# Designing a nanobody against an SMI1/KNR4 family protein from Zoogloea sp.

The target is an SMI1/KNR4 family protein from Zoogloea sp., and the binder is a nanobody. Residues are numbered sequentially along each chain shown.

Target sequence: MPGNTAVEAAITRFGFYPLAPRAPRPTPDALRQQAAQAGIALPEAFIAFSSEHGAGAFEQRVGVALPAGCPLGPFFIVDILYAAGAPEDWDALALRDDTYDGRLPLAALPIATDPGGNLLLLTPESGAIYAWDHEHLELDDAALDHRVADLAADGVPVDEHDIDQLVLMWEERHPGQVANPTGHGNLYPVAESYEGLLGGMRVAG

Starting nanobody, the first baseline: QVQLQESGGGLVQAGGSLRLSCAASGNISSFPSMGWYRQAPGKEREFVAAISFRGWTMYADSVKGRFTISRDNAKNTVYLQMNSLKPEDTAVYYCASHPDGYWGQGTQVTVSS

Computed backbone of the complex, before any changes:
């Protein structure tokens, strides 16, 4: 059966290989059932990829474009593509529910990682794909203090606001550095769908 | 648990070289990336370089061509070779492993002009 043409073209063009080639892969129906038990719906293209190809990597150094000014660079470099129902280390569902439990925005599903530990996140509601900057998500005390001091130097009455308000105020004053449509300072839009993600891949250096 | 220990920092003149090491001990998962980050006084911590368990690398633009990250899997050690050092490279350099979120204590690098 023809699958998604953009997905299959990427598989062939960039030399995709599964990381666990002998591990059994679930059927599409088993994946739909597993996702329903976890309270989410998976896009059909991701289900098909997971069932037909599994988690893997590309022989070529490939990436997808990031928005201009993104601190992660001009490209998200795809080190590993995760899949639903893959062995534990590469199972997108186990990563969401166990490894990253409570850390991911938008109830999102990790579907790829770069060499630095950043993720591509698939949102279950829209199917949209975002790059997630894992280092920027958890402001440490020093980074937070810097932002608060910056606001205070600009005349903001920082003692009249809670921390969440101060983070948003700082981000509003620095829109070229942090702005993205999700309202999260560490998410950057990449694609409108899984098919769009794989269809947008290119050799990236 | 994973424990990370940096070494190799110090004082060096501009144009010089240093090699940082990060020795990891404990039970490292099969997919962690290992990375170097740096923080100058009064600034946010910034990414420097990373290497995946597959050996693929990623660099901040400010260090490309000057720094090289590598790993020795037999020793569970990651290295950062820093060449053509500049005063703006002065910072505390931290080693980290992801996604587990372990960090070393940091090693000071000071580049004098």
């Amino acid at each position: 059966m023809p699958g998604n043409t953009a997905v299959e073209a990427a598989i062939t063009r960039f030399g995709f290989y599964p990381l666990a080639p002998r591990a059994p892969r679930p059927t599409p129906d088993a994946l739909r059932q597993q996702a329903a038990q976890a309270g989410i719906a998976l896009p059909e293209a991701f289900i098909a990829f997971s069932s037909e190809h599994g988690a893997g990597a590309f022989e070529q150094r490939v990436g997808v474009a990031l928005p201009a000014g993104c601190p992660l660079g001009p490209f998200f470099i795809v080190d590993i593509l995760y899949a639903a129902g893959a062995p534990e280390d590469w199972d997108a569902l186990a990563l969401r529910d166990d490894t990253y439990d409570g850390r991911l925005p938008l109830a999102a599903l990790p579907i790829a990682t770069d060499p630095g530990g950043n993720l591509l996140l698939l949102t279950p509601e829209s199917g949209a794909i975002y790059a997630w900057d894992h280092e920027h998500l958890e402001l440490d005390d020093a980074a937070l203090d810097h932002r608060v001091a910056d606001l205070a130097a600009d005349g903001v009455p920082v003692d009249e606001h809670d921390i969440d308000q101060l983070v948003l105020m700082w981000e509003e004053r620095h829109p070229g550095q942090v702005a993205n449509p999700t309202g999260h300072g560490n998410l950057y839009p990449v694609a409108e769908s899984y098919e769009g993600l794989l269809g947008g891949m290119r050799v990236a250096g | 648990q994973v424990q990370l220990q940096e070494s190799g920092g110090g004082l060096v003149q501009a144009g010089g070289s240093l090699r940082l090491s990060c020795a990891a001990s404990g039970n490292i998962s099969s997919f962690p990336s290992m990375g170097w980050y740096r923080q100058a006084p009064g600034k946010e911590r910034e990414f420097v370089a990373a290497i995946s368990f597959r050996g693929w690398t990623m660099y901040a633009d400010s260090v490309k061509g000057r720094f090289t990250i590598s790993r020795d899997n037999a020793k569970n050690t990651v290295y950062l070779q820093m060449n053509s050092l500049k005063p703006e490279d002065t910072a505390v350099y931290y080693c980290a492993s992801h996604p587990d979120g372990y960090w070393g204590q940091g090693t000071q690098v000071t580049v004098s002009s």

Every structure here, and every statement about binding, comes from computation; nothing has been measured in a laboratory.

## 1. S30A/A50G/P99G

Problem: Can the nanobody trade three side chains for smaller ones, Ser30 in CDR1, Ala50 in CDR2 and Pro99 in CDR3?

Solution: This mutant scores far below the baseline, so the start stays. Ser30 had hydrogen-bonded to the target's Asp89, and Ala30 only grazes it. Pro99 had packed against the target's Thr99 and Tyr100; Gly99 keeps just a backbone hydrogen bond to Thr99. Glycine has no side chain to pack with, a likely part of the loss, though the three mutations can't be separated.

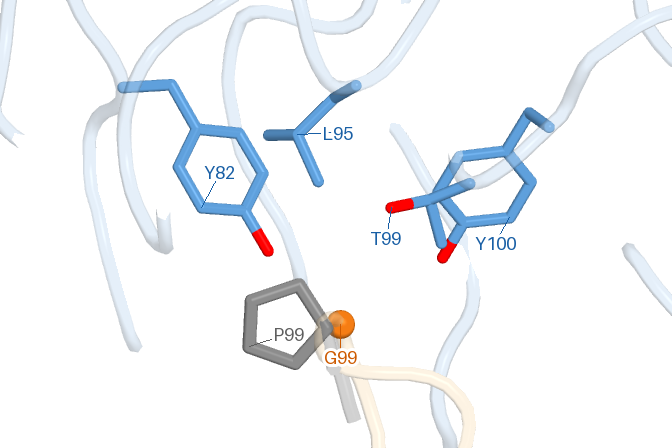
Close-up of P99G, the old binder laid onto the new pose, with the old side chain gray, the new one orange and the target's Tyr82, Leu95, Thr99 and Tyr100 blue. The close-ups each come from a single predicted structure, whose polar contacts are dashed; the text goes by what most predictions agree on, which may be fewer bonds.

## 2. S33R

Problem: What does a long, positively charged side chain do at position 33 of CDR1, where the baseline has a small serine?

Solution: The modelled interface deteriorates badly, and the baseline is unchanged. Ser33 lies lightly against the target's Pro115, Gly116 and Gly117. With Arg33 the prediction no longer settles on a trustworthy placement. Arginine's bulk is the probable problem.

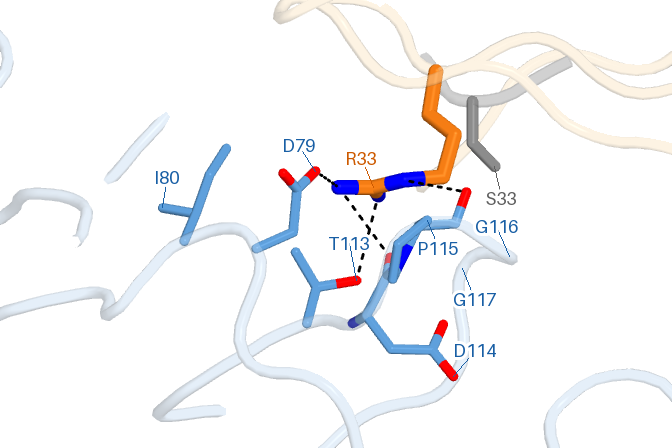
Close-up of S33R, with target residues including Asp79, Asp114, Pro115, Gly116 and Gly117.

## 3. S30R/S33F/R54T

Problem: How does the nanobody respond to two larger CDR1 side chains, Arg30 and Phe33, combined with a short, neutral Thr54 in CDR2?

Solution: It falls far below the baseline, which stays the starting design. Arg54 had formed a salt bridge with the target's Asp79 and packed on Ala57. The mutant has no reliable pose to compare. Threonine carries no charge to pair with Asp79, which may contribute, but no single mutation can be blamed.

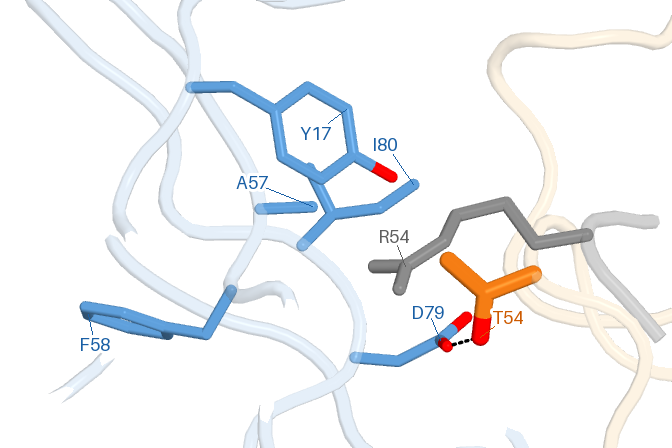
Close-up of R54T, with the target's Tyr17, Ala57, Phe58, Asp79 and Ile80.

## 4. I28T/M58Q

Problem: Can polar side chains replace greasy ones at position 28 in CDR1 and position 58 in CDR2?

Solution: The mutant scores below the baseline and is set aside. Residue 28 has no steady contact with the target before or after. Met58 had packed on the target's Asp114 and Pro115, whereas Gln58 keeps only Pro115. Losing a greasy surface there may matter, but this pair alone doesn't prove it.

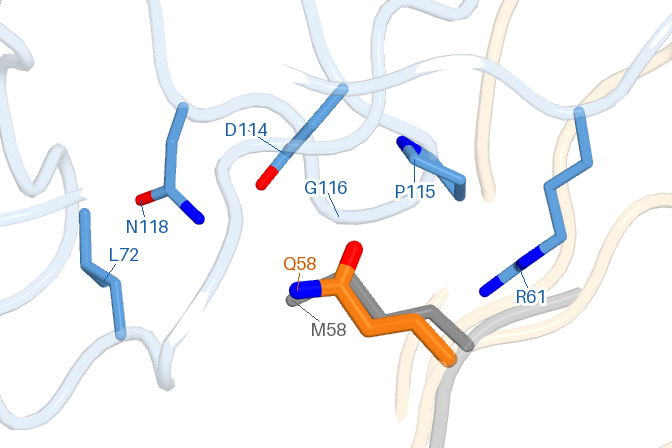
Close-up of M58Q, with target residues including Arg61, Leu72, Asp114 and Pro115.

## 5. P32N

Problem: Does it matter whether position 32 in CDR1 is a rigid proline or a polar asparagine?

Solution: It does: the modelled interface improves, and P32N joins the baseline. Neither residue touches the target steadily. Elsewhere, the binder's Phe31 now packs on the target's Trp90, and its Trp56 on Glu59. The contacts don't show how residue 32 would bring this about.

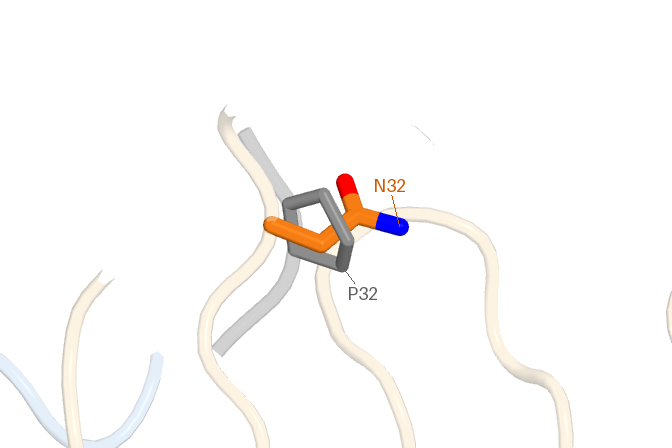
Close-up of P32N, with no target residue near enough to be drawn.

## 6. M58Q

Problem: What does glutamine at position 58 in CDR2 do by itself, on the Asn32 baseline?

Solution: The interface is again predicted to be worse, and Met58 stays. Gln58 gains a hydrogen bond to the target's Asp114 and still packs on Pro115. Meanwhile Ser52 loses its hydrogen bond to Asp79, Arg54 its packing on Ala57, and Trp56 its packing on Glu59. The new polar contact apparently doesn't repay what goes missing around it.

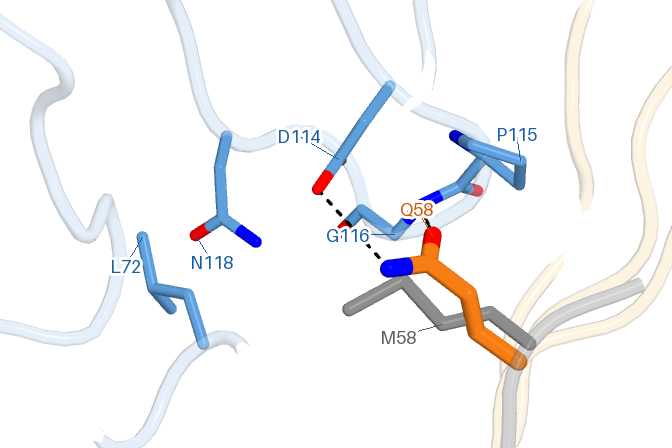
Close-up of M58Q on the newer baseline, with target residues including Leu72, Asp114, Pro115 and Asn118.

## 7. F53T/R54Q/T57W

Problem: Can CDR2 take three changes at once, with a small polar Thr53, a neutral Gln54 and a bulky Trp57?

Solution: No; the mutant lands far below the baseline, which is kept. Phe53 had packed on the target's Leu19 and Ile80, Arg54 had bridged to Asp79, and Thr57 had made a backbone hydrogen bond to Arg61. No dependable pose replaces these. Gln54 can't supply arginine's charge, one plausible factor among three mutations.

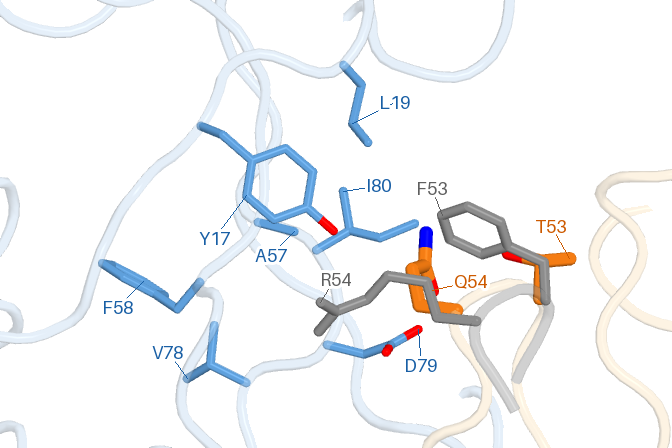
Close-up of F53T and R54Q, the variant laid onto the earlier design's pose, with target residues including Tyr17, Leu19, Ala57, Asp79 and Ile80.

## 8. F31L/S52A/F53L

Problem: What if leucine replaces both Phe31 in CDR1 and Phe53 in CDR2, while Ser52 beside it becomes alanine?

Solution: The modelled interface deteriorates sharply, so the baseline holds. Leu31 loses the packing on the target's Trp90, and Leu53 swaps packing on Leu19 and Ile80 for a backbone hydrogen bond to Asp79. Ala52 still packs on Pro115 but cannot use its side chain to hydrogen-bond to Asp79, as Ser52 did. That may hurt, though the mutations came together.

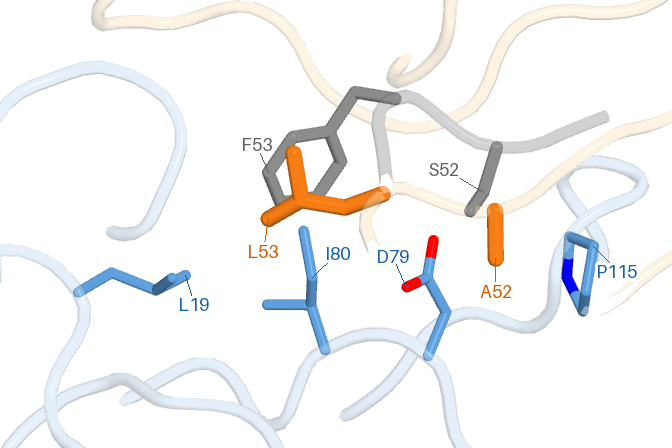
Close-up of S52A and F53L, with the target's Leu19, Asp79, Ile80 and Pro115.

## 9. R54G/T57K/H98P

Problem: Can the binder do without a side chain at position 54, with Lys57 also in CDR2 and Pro98 in CDR3?

Solution: This mutant scores far below the baseline and is dropped. Arg54 had reached the target's Tyr17, Ala57, Phe58 and Asp79, while His98 had packed on His134. The prediction gives no firm placement for the replacements. Glycine removes the charge that faced Asp79, a likely contributor that the other two mutations keep from being isolated.

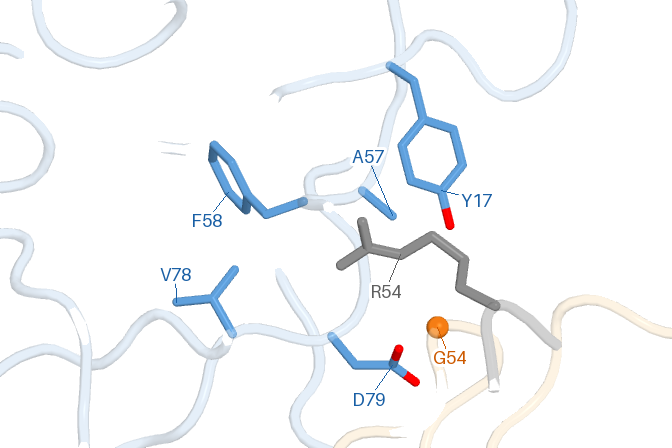
Close-up of R54G, with the target's Tyr17, Ala57, Phe58, Val78 and Asp79.

## 10. I28T/H98Y/D100P

Problem: What happens when CDR3 receives a tyrosine at 98 and a proline at 100, alongside threonine at 28 in CDR1?

Solution: The mutant scores above the baseline, and all three mutations are carried forward. Tyr98 packs on the target's His134, as His98 did, and adds packing and a hydrogen bond to Glu135. Pro100 packs on Thr99 and Tyr100, where Asp100 had no steady contact. Residue 28 still touches nothing steadily. The extra CDR3 contacts probably help, but the gain can't be divided among the mutations.

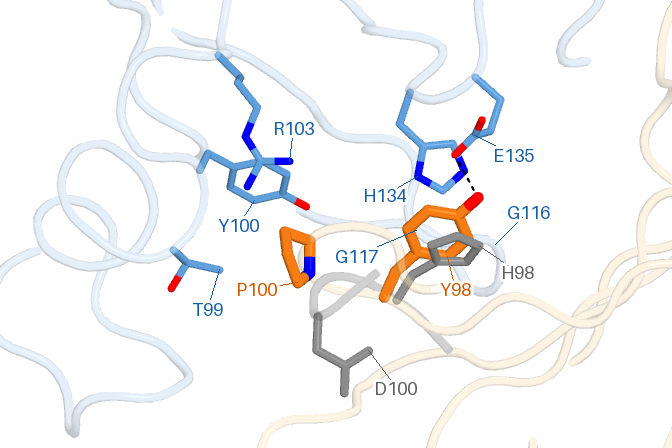
Close-up of H98Y and D100P, with target residues including Thr99, Tyr100, Arg103, His134 and Glu135.

## 11. F31I/F53V

Problem: Are two aromatic rings, Phe31 in CDR1 and Phe53 in CDR2, better than the smaller aliphatic Ile31 and Val53?

Solution: The smaller pair is predicted to do better, and both mutations enter the baseline. In the current baseline neither phenylalanine has a steady target contact, and neither replacement gains one. The binder's Asn32 does pick up a hydrogen bond to the target's Asp79. How the pair might cause that is not visible in the contacts.

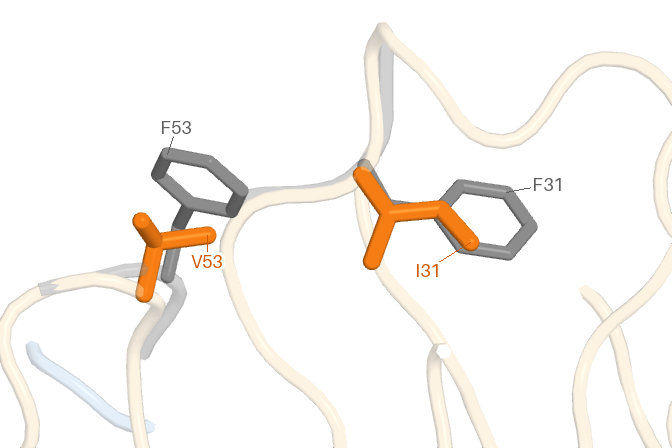
Close-up of F31I and F53V, with no target residue near enough to be drawn.

## 12. I31F/M58E/Y98V

Problem: How does the binder fare with Phe31 restored in CDR1, a negative Glu58 in CDR2 and a small, greasy Val98 in CDR3?

Solution: It drops far below the baseline, which remains in place. Met58 had packed on the target's Asp114 and Pro115, and Tyr98 on Gly117, His134 and Glu135. The mutant's pose is too uncertain to read. Glu58 would bring a negative charge near Asp114, a possible source of repulsion, but the mutations aren't separable.

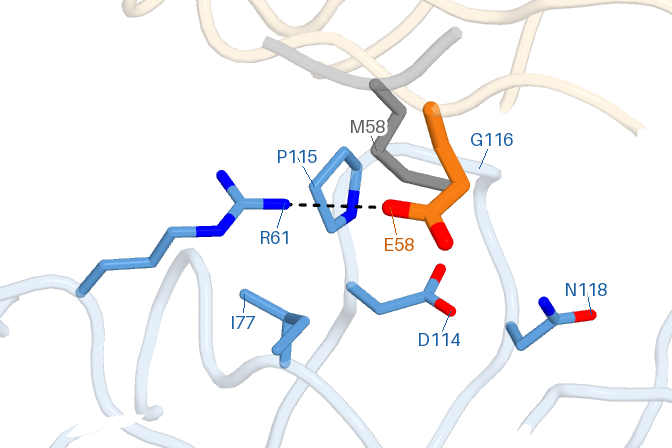
Close-up of M58E, with target residues including Arg61, Ile77, Asp114 and Pro115.

## 13. P100A

Problem: Does position 100 in CDR3 need proline, or will a smaller alanine do?

Solution: Alanine scores below the baseline, so Pro100 stays. Proline packs on the target's Thr99 and Tyr100 and makes a backbone hydrogen bond to Arg103. Ala100 merely brushes Thr99 and Arg103. Its smaller side chain probably offers too little surface.

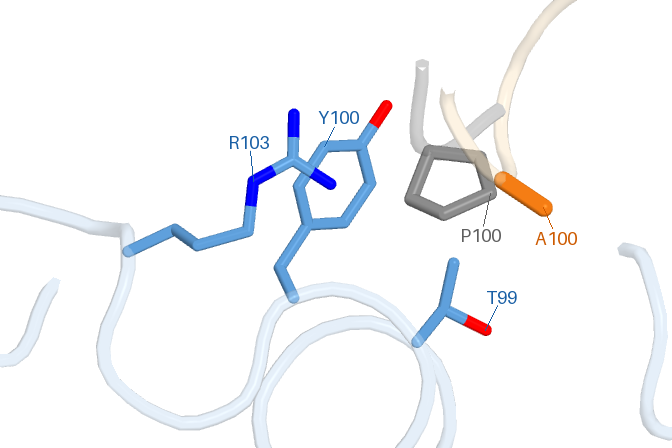
Close-up of P100A, with the target's Thr99, Tyr100 and Arg103.

## 14. N32M/M58N/P100Q

Problem: Can the three loops swap character, with greasy Met32 in CDR1 and polar Asn58 and Gln100 in CDR2 and CDR3?

Solution: The modelled interface deteriorates greatly, and none of the three is kept. Asn32 had hydrogen-bonded to the target's Asp79, Met58 had packed on Asp114 and Pro115, and Pro100 on Thr99 and Tyr100. No trustworthy pose shows what follows. Methionine can't replace asparagine's side-chain hydrogen bond, perhaps one part of a shared loss.

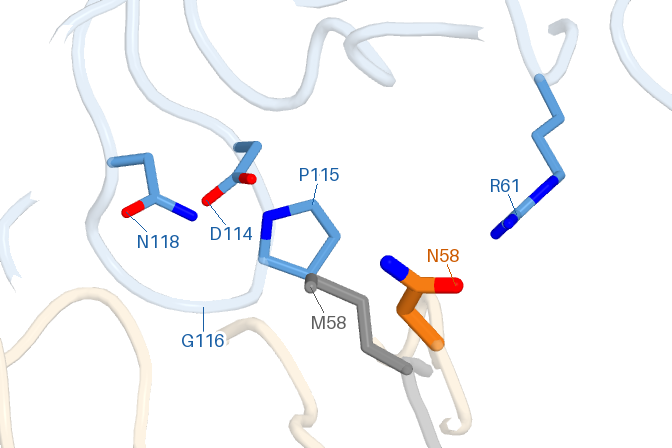
Close-up of M58N, with target residues including Arg61, Asp114, Pro115 and Asn118.

## 15. S29F/S52R/Y98V

Problem: What do larger side chains at 29 in CDR1 and 52 in CDR2 do, together with a smaller Val98 in CDR3?

Solution: They leave the mutant far below the baseline, which doesn't change. Ser29 had only grazed the target's Asp89, but Ser52 had hydrogen-bonded to Asp79, and Tyr98 to Glu135. The new placement is unreliable. Valine's side chain can't form tyrosine's hydrogen bond, a reasonable partial explanation.

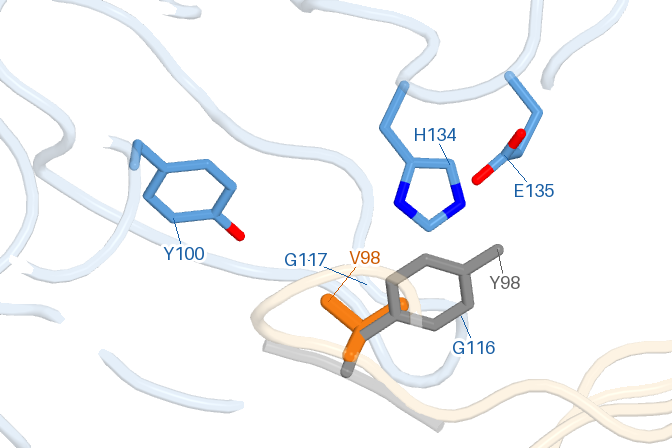
Close-up of Y98V, the variant laid onto the earlier design's pose, with target residues including Tyr100, Gly117, His134 and Glu135.

## 16. S30N/R54K/Y98N

Problem: Is a positive charge at position 54 in CDR2 enough if lysine supplies it, with asparagine at 30 in CDR1 and 98 in CDR3?

Solution: Not in this company: the mutant scores far below the baseline. The binder shifts on the target. Lys54 pairs with Glu59 instead of Asp79, and Asn98 gives up His134 and Glu135 for hydrogen bonds to Asp79 and the backbone of Asp114 and Pro115. Asn30 gains packing on Trp90. Losing tyrosine's aromatic ring may weaken the CDR3 contact, but the mutations share the result.

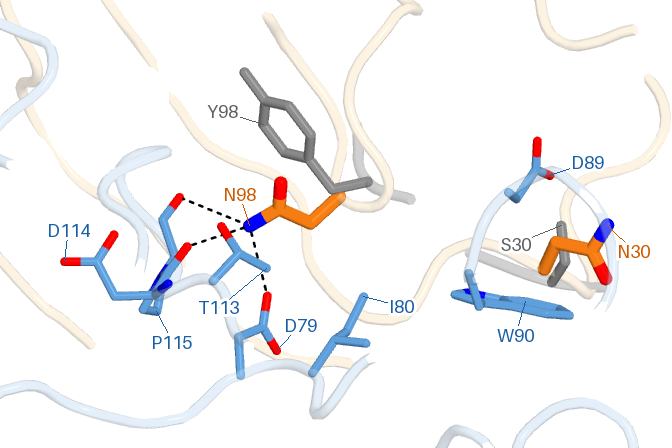
Close-up of S30N and Y98N, the old binder laid onto the new pose, with target residues including Asp79, Asp89, Trp90, Asp114 and Pro115.

## 17. I51L/S52L

Problem: Can neighboring leucines at 51 and 52 serve CDR2 as well as isoleucine and serine?

Solution: The interface is predicted to be far worse, and the baseline stands. Leu52 still packs on the target's Asp79 and Pro115 but loses serine's hydrogen bond to Asp79, and the binder's pose shifts. Asn32 also gives up its bond to Asp79 for contacts around Ile80, Asp89 and Trp90. Leucine's nonpolar side chain suits Asp79 less well, a likely factor, though Leu51 changed too.

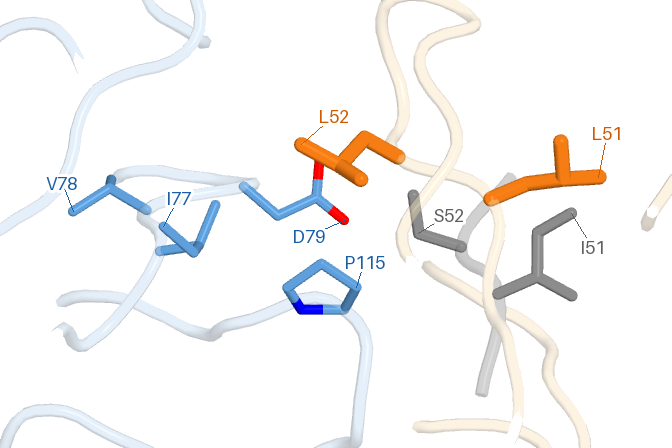
Close-up of I51L and S52L, with the target's Ile77, Val78, Asp79 and Pro115.

## The best design

The overall best is the F31I/F53V mutant, which also carries P32N and I28T/H98Y/D100P. It scores far above the start, with a confidently predicted interface.

Final nanobody sequence: QVQLQESGGGLVQAGGSLRLSCAASGNTSSINSMGWYRQAPGKEREFVAAISVRGWTMYADSVKGRFTISRDNAKNTVYLQMNSLKPEDTAVYYCASYPPGYWGQGTQVTVSS

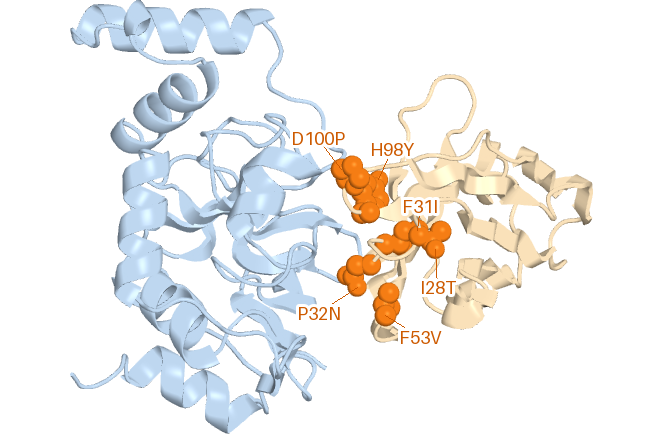
The whole final complex, target pale blue and binder pale orange, with side chains that differ from the start as orange spheres.

## What this target wants from a binder

The clearest lessons come from mutations tried alone. The predictions favor a greasy Met58 against the target's Asp114 and Pro115, since glutamine is worse even by itself. They favor Pro100 over alanine beside Thr99 and Tyr100, a small Ser33 over arginine near Pro115 and Gly116, and Asn32 over proline.

Other positions were tested only in company, so their lessons are softer. Arg54 appears to carry much of the interface through the target's Asp79: every mutant with threonine, glutamine, glycine or lysine there fares far worse. Ser52, a small polar partner for Asp79, likewise looks better kept than changed to alanine, arginine or leucine. At 98, the predictions favor an aromatic side chain that can also hydrogen-bond, as Tyr98 does with Glu135; mutants with valine or asparagine there fall far behind. Pro99 also seems worth keeping over glycine.

What to avoid, then, is bulk at 33, lost charge at 54, and polar or negative replacements at 58. Ile31 and Val53 are favored as a pair, for reasons the contacts leave open.